The binder covers a patch near the C-terminal end of an ATPase from a Saprospiraceae bacterium, made up of a helix, a neighbouring strand, the loop leading into that strand and the chain's tail. The binder is a 68-residue minibinder with two helices. All structures here are computed, and each effect comes from comparing predicted interfaces rather than from measurement.

Target sequence: MQKIIITGPESTGKTTLAKQLAERFDGIWIEEYARTYIQKINRLYEEKDLLLIAQEQLRQMEAKEKTNPEYLFCDTGLLVLKVWSLYKYKRCDPWIVEKLAQQKVTLYFLCGIDVPWEFDVQREHPQQRTELYQIYKAELQKLKTPFVELSGNATERLNVASAIITCLAKIPKDRH

Starting binder: EEEEEEEEEEEEEEEREELIRMLFRMLSKMSKKLRKAEKKGGEEVFEIVEETAEEFLDLLEEIDRRRQ

In silico complex, binder last:
Amino acid sequence: MQKIIITGPESTGKTTLAKQLAERFDGIWIEEYARTYIQKINRLYEEKDLLLIAQEQLRQMEAKEKTNPEYLFCDTGLLVLKVWSLYKYKRCDPWIVEKLAQQKVTLYFLCGIDVPWEFDVQREHPQQRTELYQIYKAELQKLKTPFVELSGNATERLNVASAIITCLAKIPKDRH
Amino acid sequence: EEEEEEEEEEEEEEEREELIRMLFRMLSKMSKKLRKAEKKGGEEVFEIVEETAEEFLDLLEEIDRRRQ
Repeated sequence: MQKIIITGPESTGKTTLAKQLAERFDGIWIEEYARTYIQKINRLYEEKDLLLIAQEQLRQMEAKEKTNPEYLFCDTGLLVLKVWSLYKYKRCDPWIVEKLAQQKVTLYFLCGIDVPWEFDVQREHPQQRTELYQIYKAELQKLKTPFVELSGNATERLNVASAIITCLAKIPKDRH
Repeated sequence: EEEEEEEEEEEEEEEREELIRMLFRMLSKMSKKLRKAEKKGGEEVFEIVEETAEEFLDLLEEIDRRRQ
């Protein structure tokens, strides 16, 4: 099984890429749980909400892993919860840190911010994407998992990501 | 006896970390080549995939030879 996580700041096309890769490789797509949770609570989220989101996100990922798919494409995974924790609260729950470090991930794709900004009441500060991107990159560099930065338009990102996945599939899966 | 076991585990972990670093370098180099190929219409993409896979397999075989 190849477990691939698509991560990066908001408005970088993560969800679109994850869905397109899942379709191309006949894989399982795992949606970002945070979106569902935040819509449901009808209030501003708090630090404790990040832990609850992370716990359910991990449960959903593990449930799909038990079906032993050839490919698993996770929209954001757990890394986003650590990044939000550090950005807003300057700390992160040890459970999130521990579980993030324990995950066996084949590869992360880090979606770049060179896509057009979308005007939306939720995204009024495009400068935040640059700062968040650096936090994502710094945290990925601390993990002992390879990552690849993606840039260009949606088609270019999909084709580059697809080629990398195809290359990895030619390597013996007992060790990467 | 316990020290010997811990020393072997440390050596295995160092070898795994080195392999991950080699894989990361390979993927980083491949990503740059792929971006250039996509801007030119993508004709070289298949060759880049095949050459990169062969390079990594060769490295794995070299590592295996050193263990005999």

Every replacement is made in the binder. Each variant is built on the running best, initially the starting binder, and is carried forward only if it improves on it.

Leucine 19 grazes target Arg175, and alanine 53 rests against target Lys170. With leucine 19 to lysine and alanine 53 to glutamine, does the modelled binder become less sticky?

Prediction: Yes, much less sticky. The variant cannot be placed reliably on the target. Glutamine may crowd a spot suited to alanine, or lysine may repel Arg175, but the pair cannot be separated.

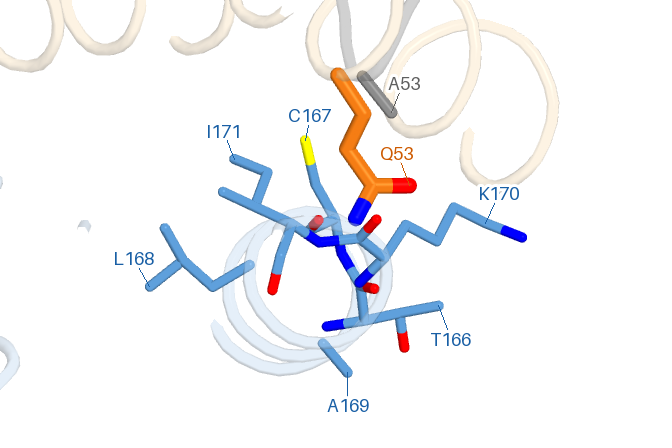
Alanine 53 to glutamine, overlaid on the earlier pose near target Cys167, Lys170 and Ile171, with the old side chain gray, the new one orange and target residues blue. These views use one predicted model apiece and draw its polar contacts as dashes; a bond that most other predictions lack is treated as absent in the text.

Serine 31, in the first helix, lightly brushes target Val148, Glu149 and Ile164. Is serine 31 to glutamate expected to make the binder stickier?

Prediction: Yes, stickier, and this becomes the running best. Glu31 settles against Val148, although binder Ile20 loses contact with target Pro146. The carbons of the longer side chain probably cover the strand better than serine can.

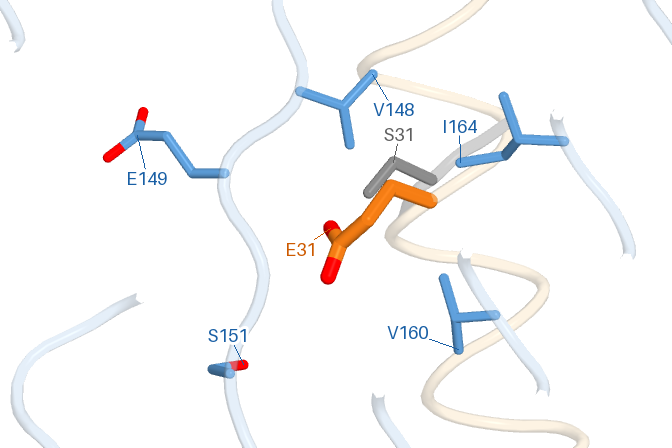
Serine 31 to glutamate, with target Val148, Glu149 and Ile164.

Leucine 19 skims target Arg175, while phenylalanine 56 lies against target Ile171. Do leucine 19 to arginine and phenylalanine 56 to tyrosine do anything to predicted binding?

Prediction: Yes, they strengthen it, and both are carried forward. Tyr56 keeps a ring against Ile171, and Arg19 makes glancing contact with target Arg175 and His176. These similar contacts do not explain the gain or show which replacement supplies it.

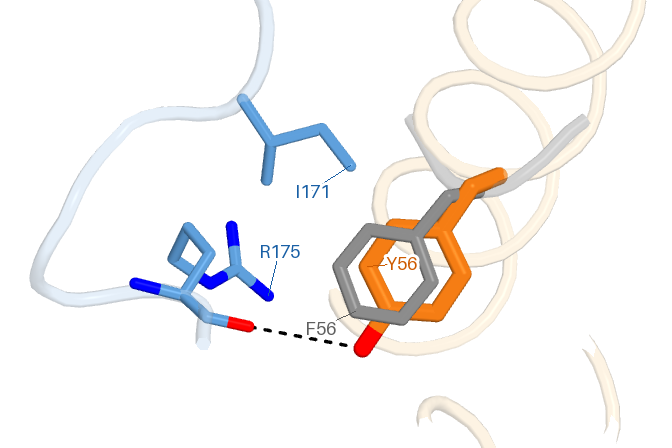
Phenylalanine 56 to tyrosine, with target Ile171 and Arg175.

Threonine 52, in the second helix, sits against target Cys167. Is the threonine 52 to serine variant a stronger or weaker predicted binder than the running best?

Prediction: Neither; it binds about equally and is not kept. Without threonine's methyl group, Ser52 only grazes Cys167, suggesting that this contact contributes little.

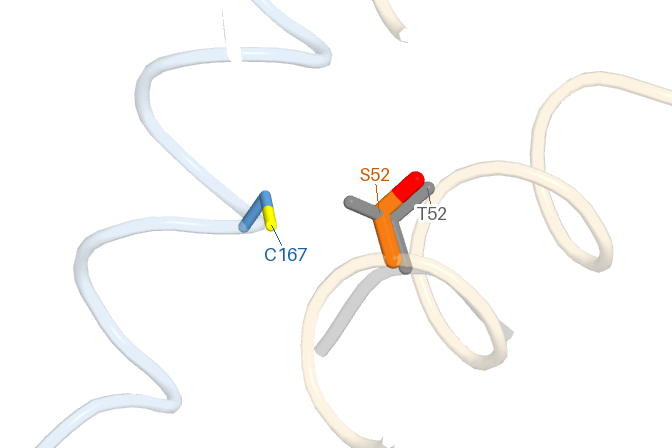
Threonine 52 to serine, with target Cys167.

Neither lysine 36 nor aspartate 58 makes lasting contact with the target. Are lysine 36 to alanine and aspartate 58 to glutamate expected to enhance or reduce affinity?

Prediction: Neither, so the running best stands. The new side chains also stay clear of the target, which probably explains why they matter so little.

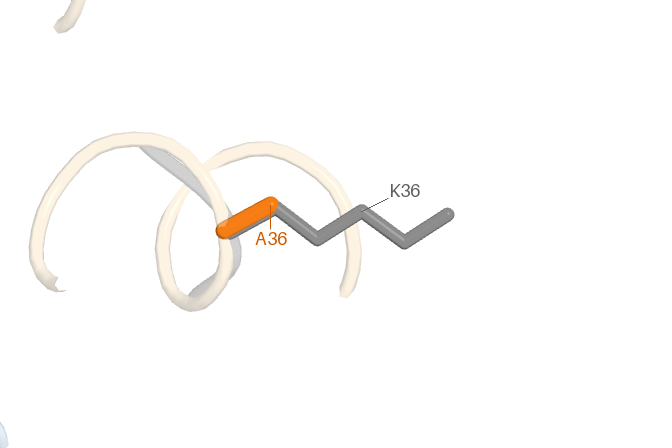
Lysine 36 to alanine, with no target residue near enough to draw.

Arginine 19 brushes target Arg175 and His176, phenylalanine 24 covers target Pro146 and Phe147, and leucine 57 skims target Lys170, Ile171 and Pro172. Up, down or flat: modelled binding after arginine 19 to asparagine, phenylalanine 24 to lysine and leucine 57 to phenylalanine?

Prediction: Down. Asn19 leans on His176 and Phe57 on Pro172, while Lys24 keeps Pro146 but loses Phe147. Leaving Phe147 unpartnered may be the cost, though any of the replacements could contribute.

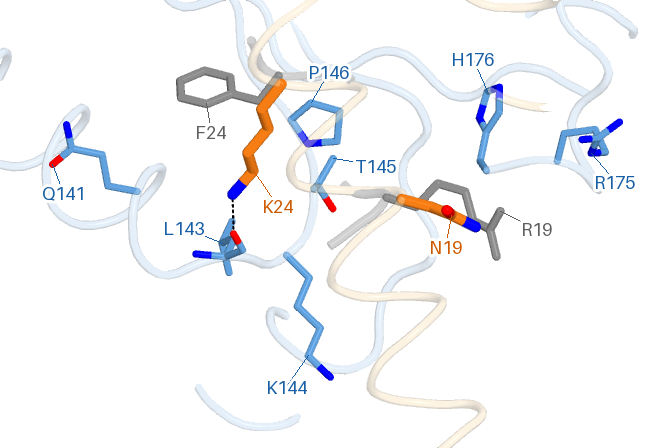
Phenylalanine 24 to lysine and arginine 19 to asparagine, with target Lys144, Pro146, Arg175 and His176.

Glutamate 17 and glutamate 50 form salt bridges with target Lys144 and Lys170, respectively, and phenylalanine 24 covers target Pro146 and Phe147. With glutamate 17 to arginine, phenylalanine 24 to serine and glutamate 50 to glutamine, is the binder predicted to be less sticky?

Prediction: Yes, less sticky. Arg17 leaves the target, Ser24 hardly reaches its partners, and Gln50 holds Lys170 by a hydrogen bond instead. Binder Ile20 regains target Pro146 and binder Arg35 hydrogen-bonds to target Ser151, but these gains apparently cannot offset the lost charge pairing and bulk.

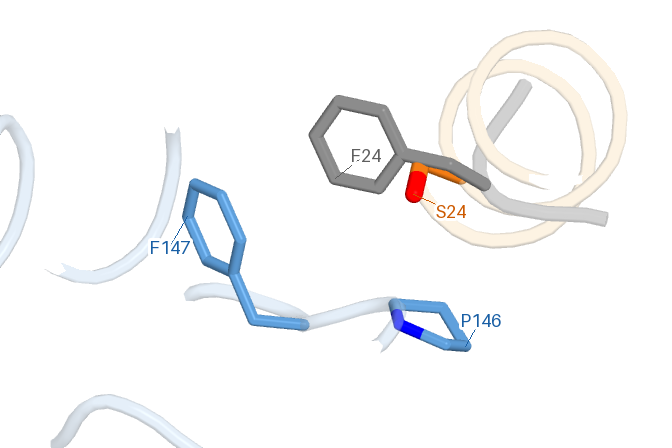
Phenylalanine 24 to serine, with target Pro146 and Phe147.

Leucine 34 nestles among Val160, Ala163 and Ile164 on the target helix, and tyrosine 56 lies against target Ile171. Do leucine 34 to methionine and tyrosine 56 to phenylalanine make the modelled binder stickier?

Prediction: No, far less sticky, with no dependable placement. Phenylalanine 56 sat well in earlier designs, so suspicion falls on methionine, whose flexible, unbranched chain may fit this hydrophobic patch poorly.

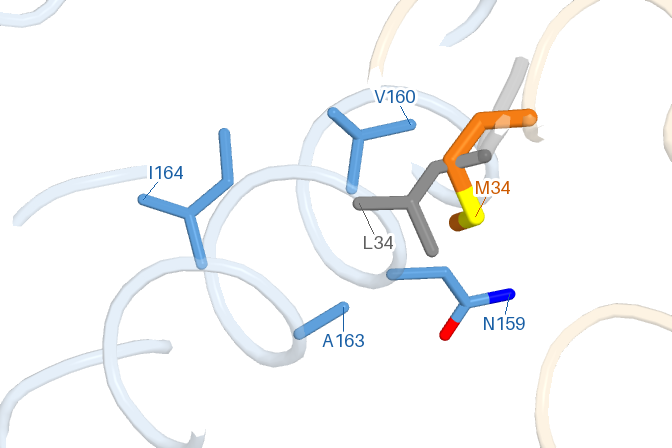
Leucine 34 to methionine, with target Val160, Ala163 and Ile164.

Leucine 23 contacts target Pro146 and His176, while glutamate 38 rests on target Asn159 and hydrogen-bonds to it. Do leucine 23 to threonine and glutamate 38 to arginine affect predicted binding at all?

Prediction: Yes, they weaken it greatly, leaving the binder's position uncertain. Threonine offers less hydrophobic surface, and arginine may disrupt the bond to Asn159; either could be responsible.

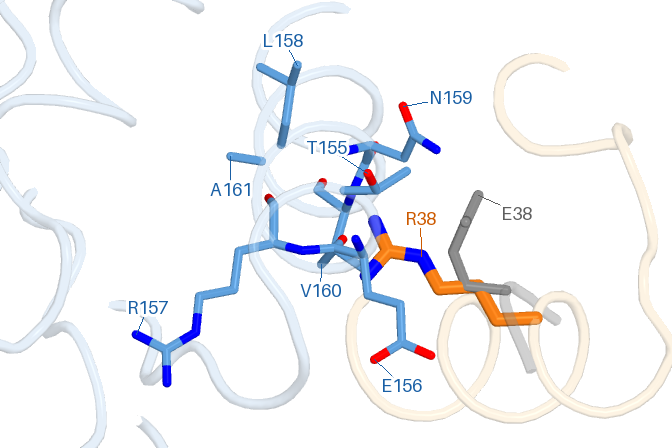
Glutamate 38 to arginine, overlaid on the earlier pose near target Glu156, Asn159 and Val160.

Leucine 27 spans target Pro146 and Val148, and leucine 34 meets target Val160, Ala163 and Ile164. Do leucine 27 to alanine and leucine 34 to isoleucine give a stronger or weaker predicted binder?

Prediction: A much weaker one, for which no convincing complex emerges. Alanine probably leaves a gap over the strand, while isoleucine, branching nearer the backbone, may not reproduce leucine's fit.

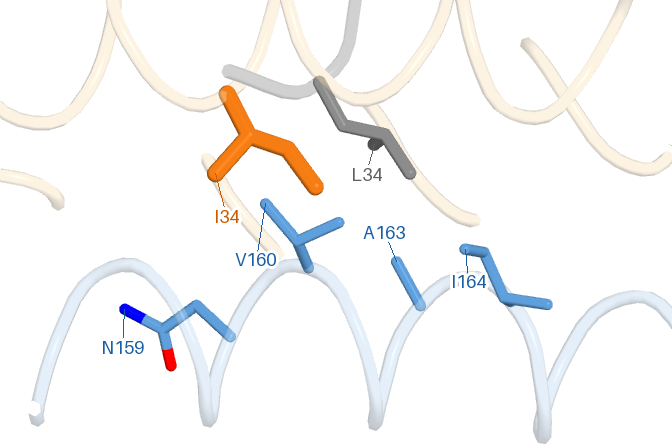
Leucine 34 to isoleucine, with target Val160, Ala163 and Ile164.

Glutamate 31 lies on target Val148, and tyrosine 56 on target Ile171. Are glutamate 31 to isoleucine and tyrosine 56 to glutamate expected to enhance or reduce affinity?

Prediction: To reduce it sharply; the binder finds no reliable seat. Swapping a ring for a charge beside hydrophobic Ile171 is a plausible cause, although isoleucine 31 may share the blame.

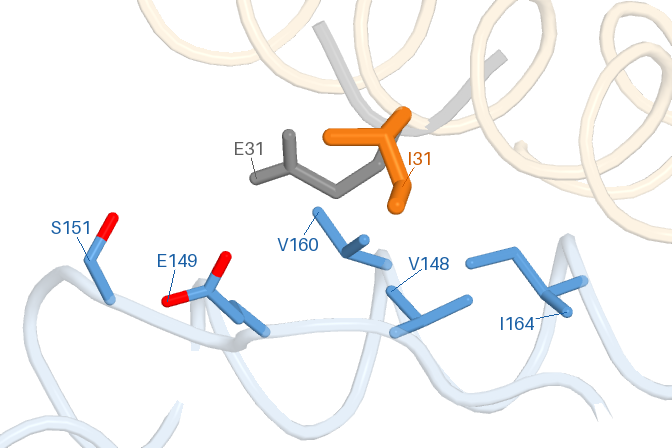
Glutamate 31 to isoleucine, overlaid on the earlier pose near target Val148, Glu149 and Ile164.

Leucine 27 touches target Pro146 and Val148, glutamate 31 also touches Val148, and glutamate 38 hydrogen-bonds to target Asn159. Up, down or flat: modelled binding after leucine 27 to isoleucine, glutamate 31 to tyrosine and glutamate 38 to alanine?

Prediction: Far down, with no trustworthy arrangement of the two proteins. Alanine cannot make the side-chain hydrogen bond, and the other replacements reshape the surface facing the strand, so there are several possible causes.

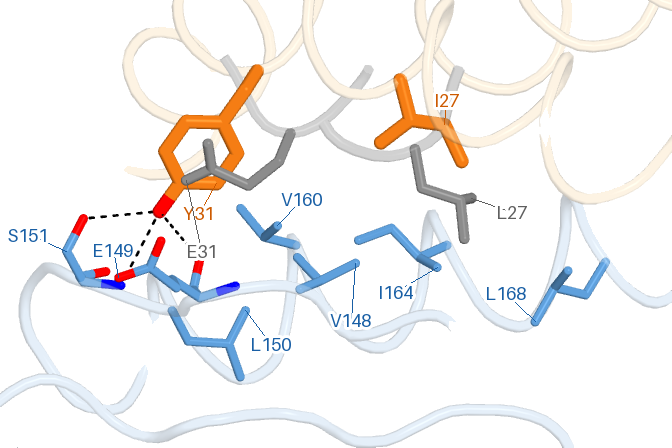
Glutamate 31 to tyrosine and leucine 27 to isoleucine, with target Val148, Ile164 and Leu168.

Aspartate 64 forms a salt bridge with Arg175 in the target's tail. With aspartate 64 to tryptophan, does the modelled binder become less sticky?

Prediction: Yes, less sticky. Trp64 finds no lasting partner. Binder Leu60 shifts from Arg175 to target Leu168, binder Tyr56 loses target Ile171, and binder Val49 loses target Thr166. The salt bridge may therefore help hold the second helix and the tail together.

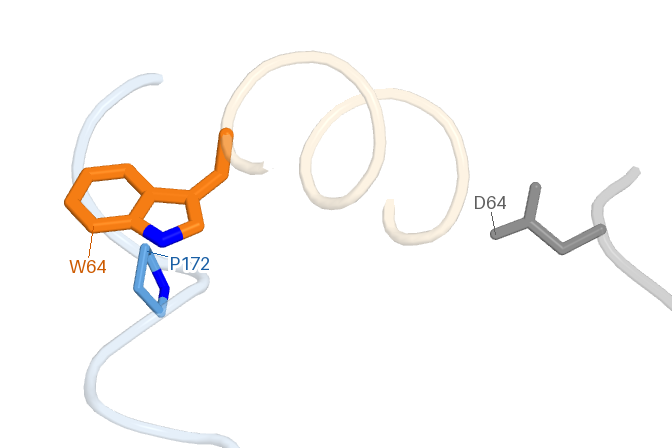
Aspartate 64 to tryptophan near target Pro172, with the old binder overlaid on the new pose.

Tyrosine 56 rests on target Ile171, and leucine 60 on target Arg175. Are tyrosine 56 to phenylalanine and leucine 60 to aspartate expected to make the binder stickier?

Prediction: No, about equally sticky, so neither is kept. Phe56 still meets Ile171, while Asp60 loses touch with the target. New contacts may compensate: binder Leu23 and Leu27 reach target Leu168, and binder Leu57 reaches target Pro172. Tolerance of Phe56 here also points to methionine 34 as the trouble in their earlier pairing.

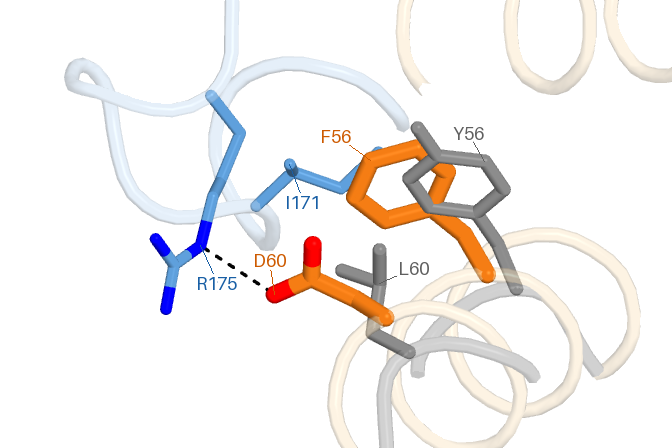
Tyrosine 56 to phenylalanine and leucine 60 to aspartate, with target Ile171 and Arg175.

Phenylalanine 24 covers target Pro146 and Phe147, whereas glutamates 4 and 54 have no lasting target partners. Do glutamate 4 to methionine, phenylalanine 24 to glutamine and glutamate 54 to arginine change predicted binding?

Prediction: Yes, they strengthen it, and all three enter the running best. Gln24 lies against Phe147 and hydrogen-bonds to its backbone, something the variants with lysine or serine here did not achieve. An amide suits the exposed backbone of a strand. Met4 and Arg54 stay off the target, making glutamine the likeliest contributor, though it is not tested alone.

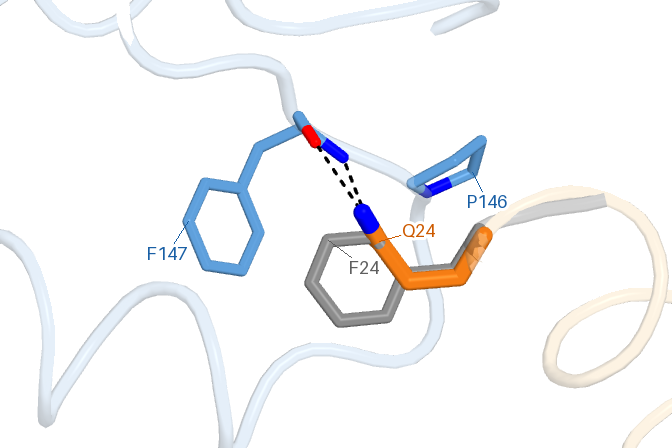
Phenylalanine 24 to glutamine, with target Pro146 and Phe147.

Glutamate 38 hydrogen-bonds to target Asn159, threonine 52 touches target Cys167, and leucine 57 now meets target Ile171. Do glutamate 38 to aspartate, threonine 52 to serine and leucine 57 to glutamine give a stronger or weaker predicted binder?

Prediction: A weaker one. Asp38 keeps its hydrogen bond but sits near the like charge of target Glu156. Ser52 only brushes Cys167, and Gln57 moves to target Pro172. Elsewhere, binder Glu50 rests against target Lys170, while binder Leu23 and Met26 lose target His176 and Ile171, respectively. Serine 52 was neutral alone, so repulsion and poorer coverage of Ile171 are likelier causes.

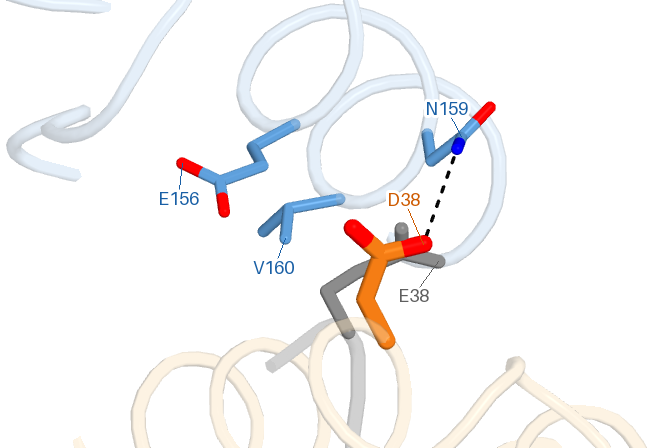
Glutamate 38 to aspartate, with target Glu156, Asn159 and Val160.

Glutamate 31 sits on target Val148, and leucine 34 among target Val160, Ala163 and Ile164. Are glutamate 31 to lysine and leucine 34 to methionine expected to enhance or reduce affinity?

Prediction: To reduce it greatly, and the complex cannot be modelled with confidence. Methionine 34 again accompanies a large drop, suggesting a poor fit, though the charge reversal at 31 may also matter.

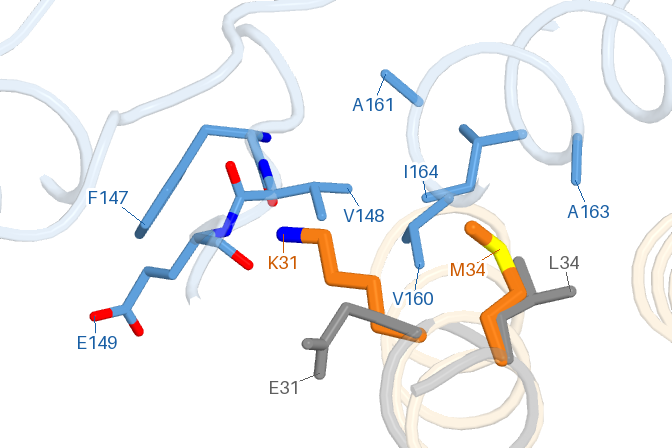
Glutamate 31 to lysine and leucine 34 to methionine, overlaid on the earlier pose near target Val148, Glu149, Val160 and Ile164.

The overall best design carries Met4, Arg19, Gln24, Glu31, Arg54 and Tyr56. Its predicted binding is far better than the starting binder's, and its interface is modelled with confidence.

Final binder: EEEMEEEEEEEEEEEREERIRMLQRMLSKMEKKLRKAEKKGGEEVFEIVEETAREYLDLLEEIDRRRQ

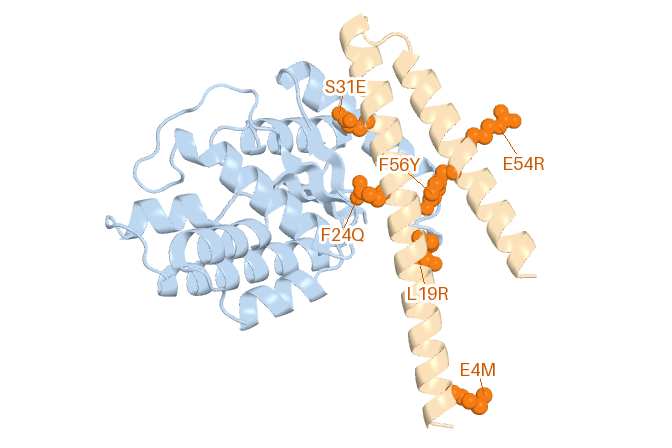
The final complex, with the target pale blue, the binder pale orange and side chains that differ from the start as orange spheres.

The predictions favor a hydrophobic centre on the binder: Leu23 and Leu27 over target Pro146, and Met30, Leu34 and Val49 along the target helix from Val160 to Lys170. Leucine looks preferred at 34, and an aromatic ring suits position 56, against target Ile171. Around this centre they favor well-placed polar side chains: Gln24 at the backbone of target Phe147, Glu31 on target Val148 and Glu38 at target Asn159. Acidic binder residues meet the target's positive charges, with Glu13 and Glu17 at Lys144 and Asp64 at Arg175. Binder positions 36, 52, 58 and 60 appear more forgiving.

The predictions argue against shrinking or reshaping the central leucines, enlarging Ala53, putting a charge at 56, bringing an acid close to target Glu156, or giving up the salt bridges. Of these warnings, only the one concerning Asp64 rests on a replacement tested alone; the others are inferred from combinations.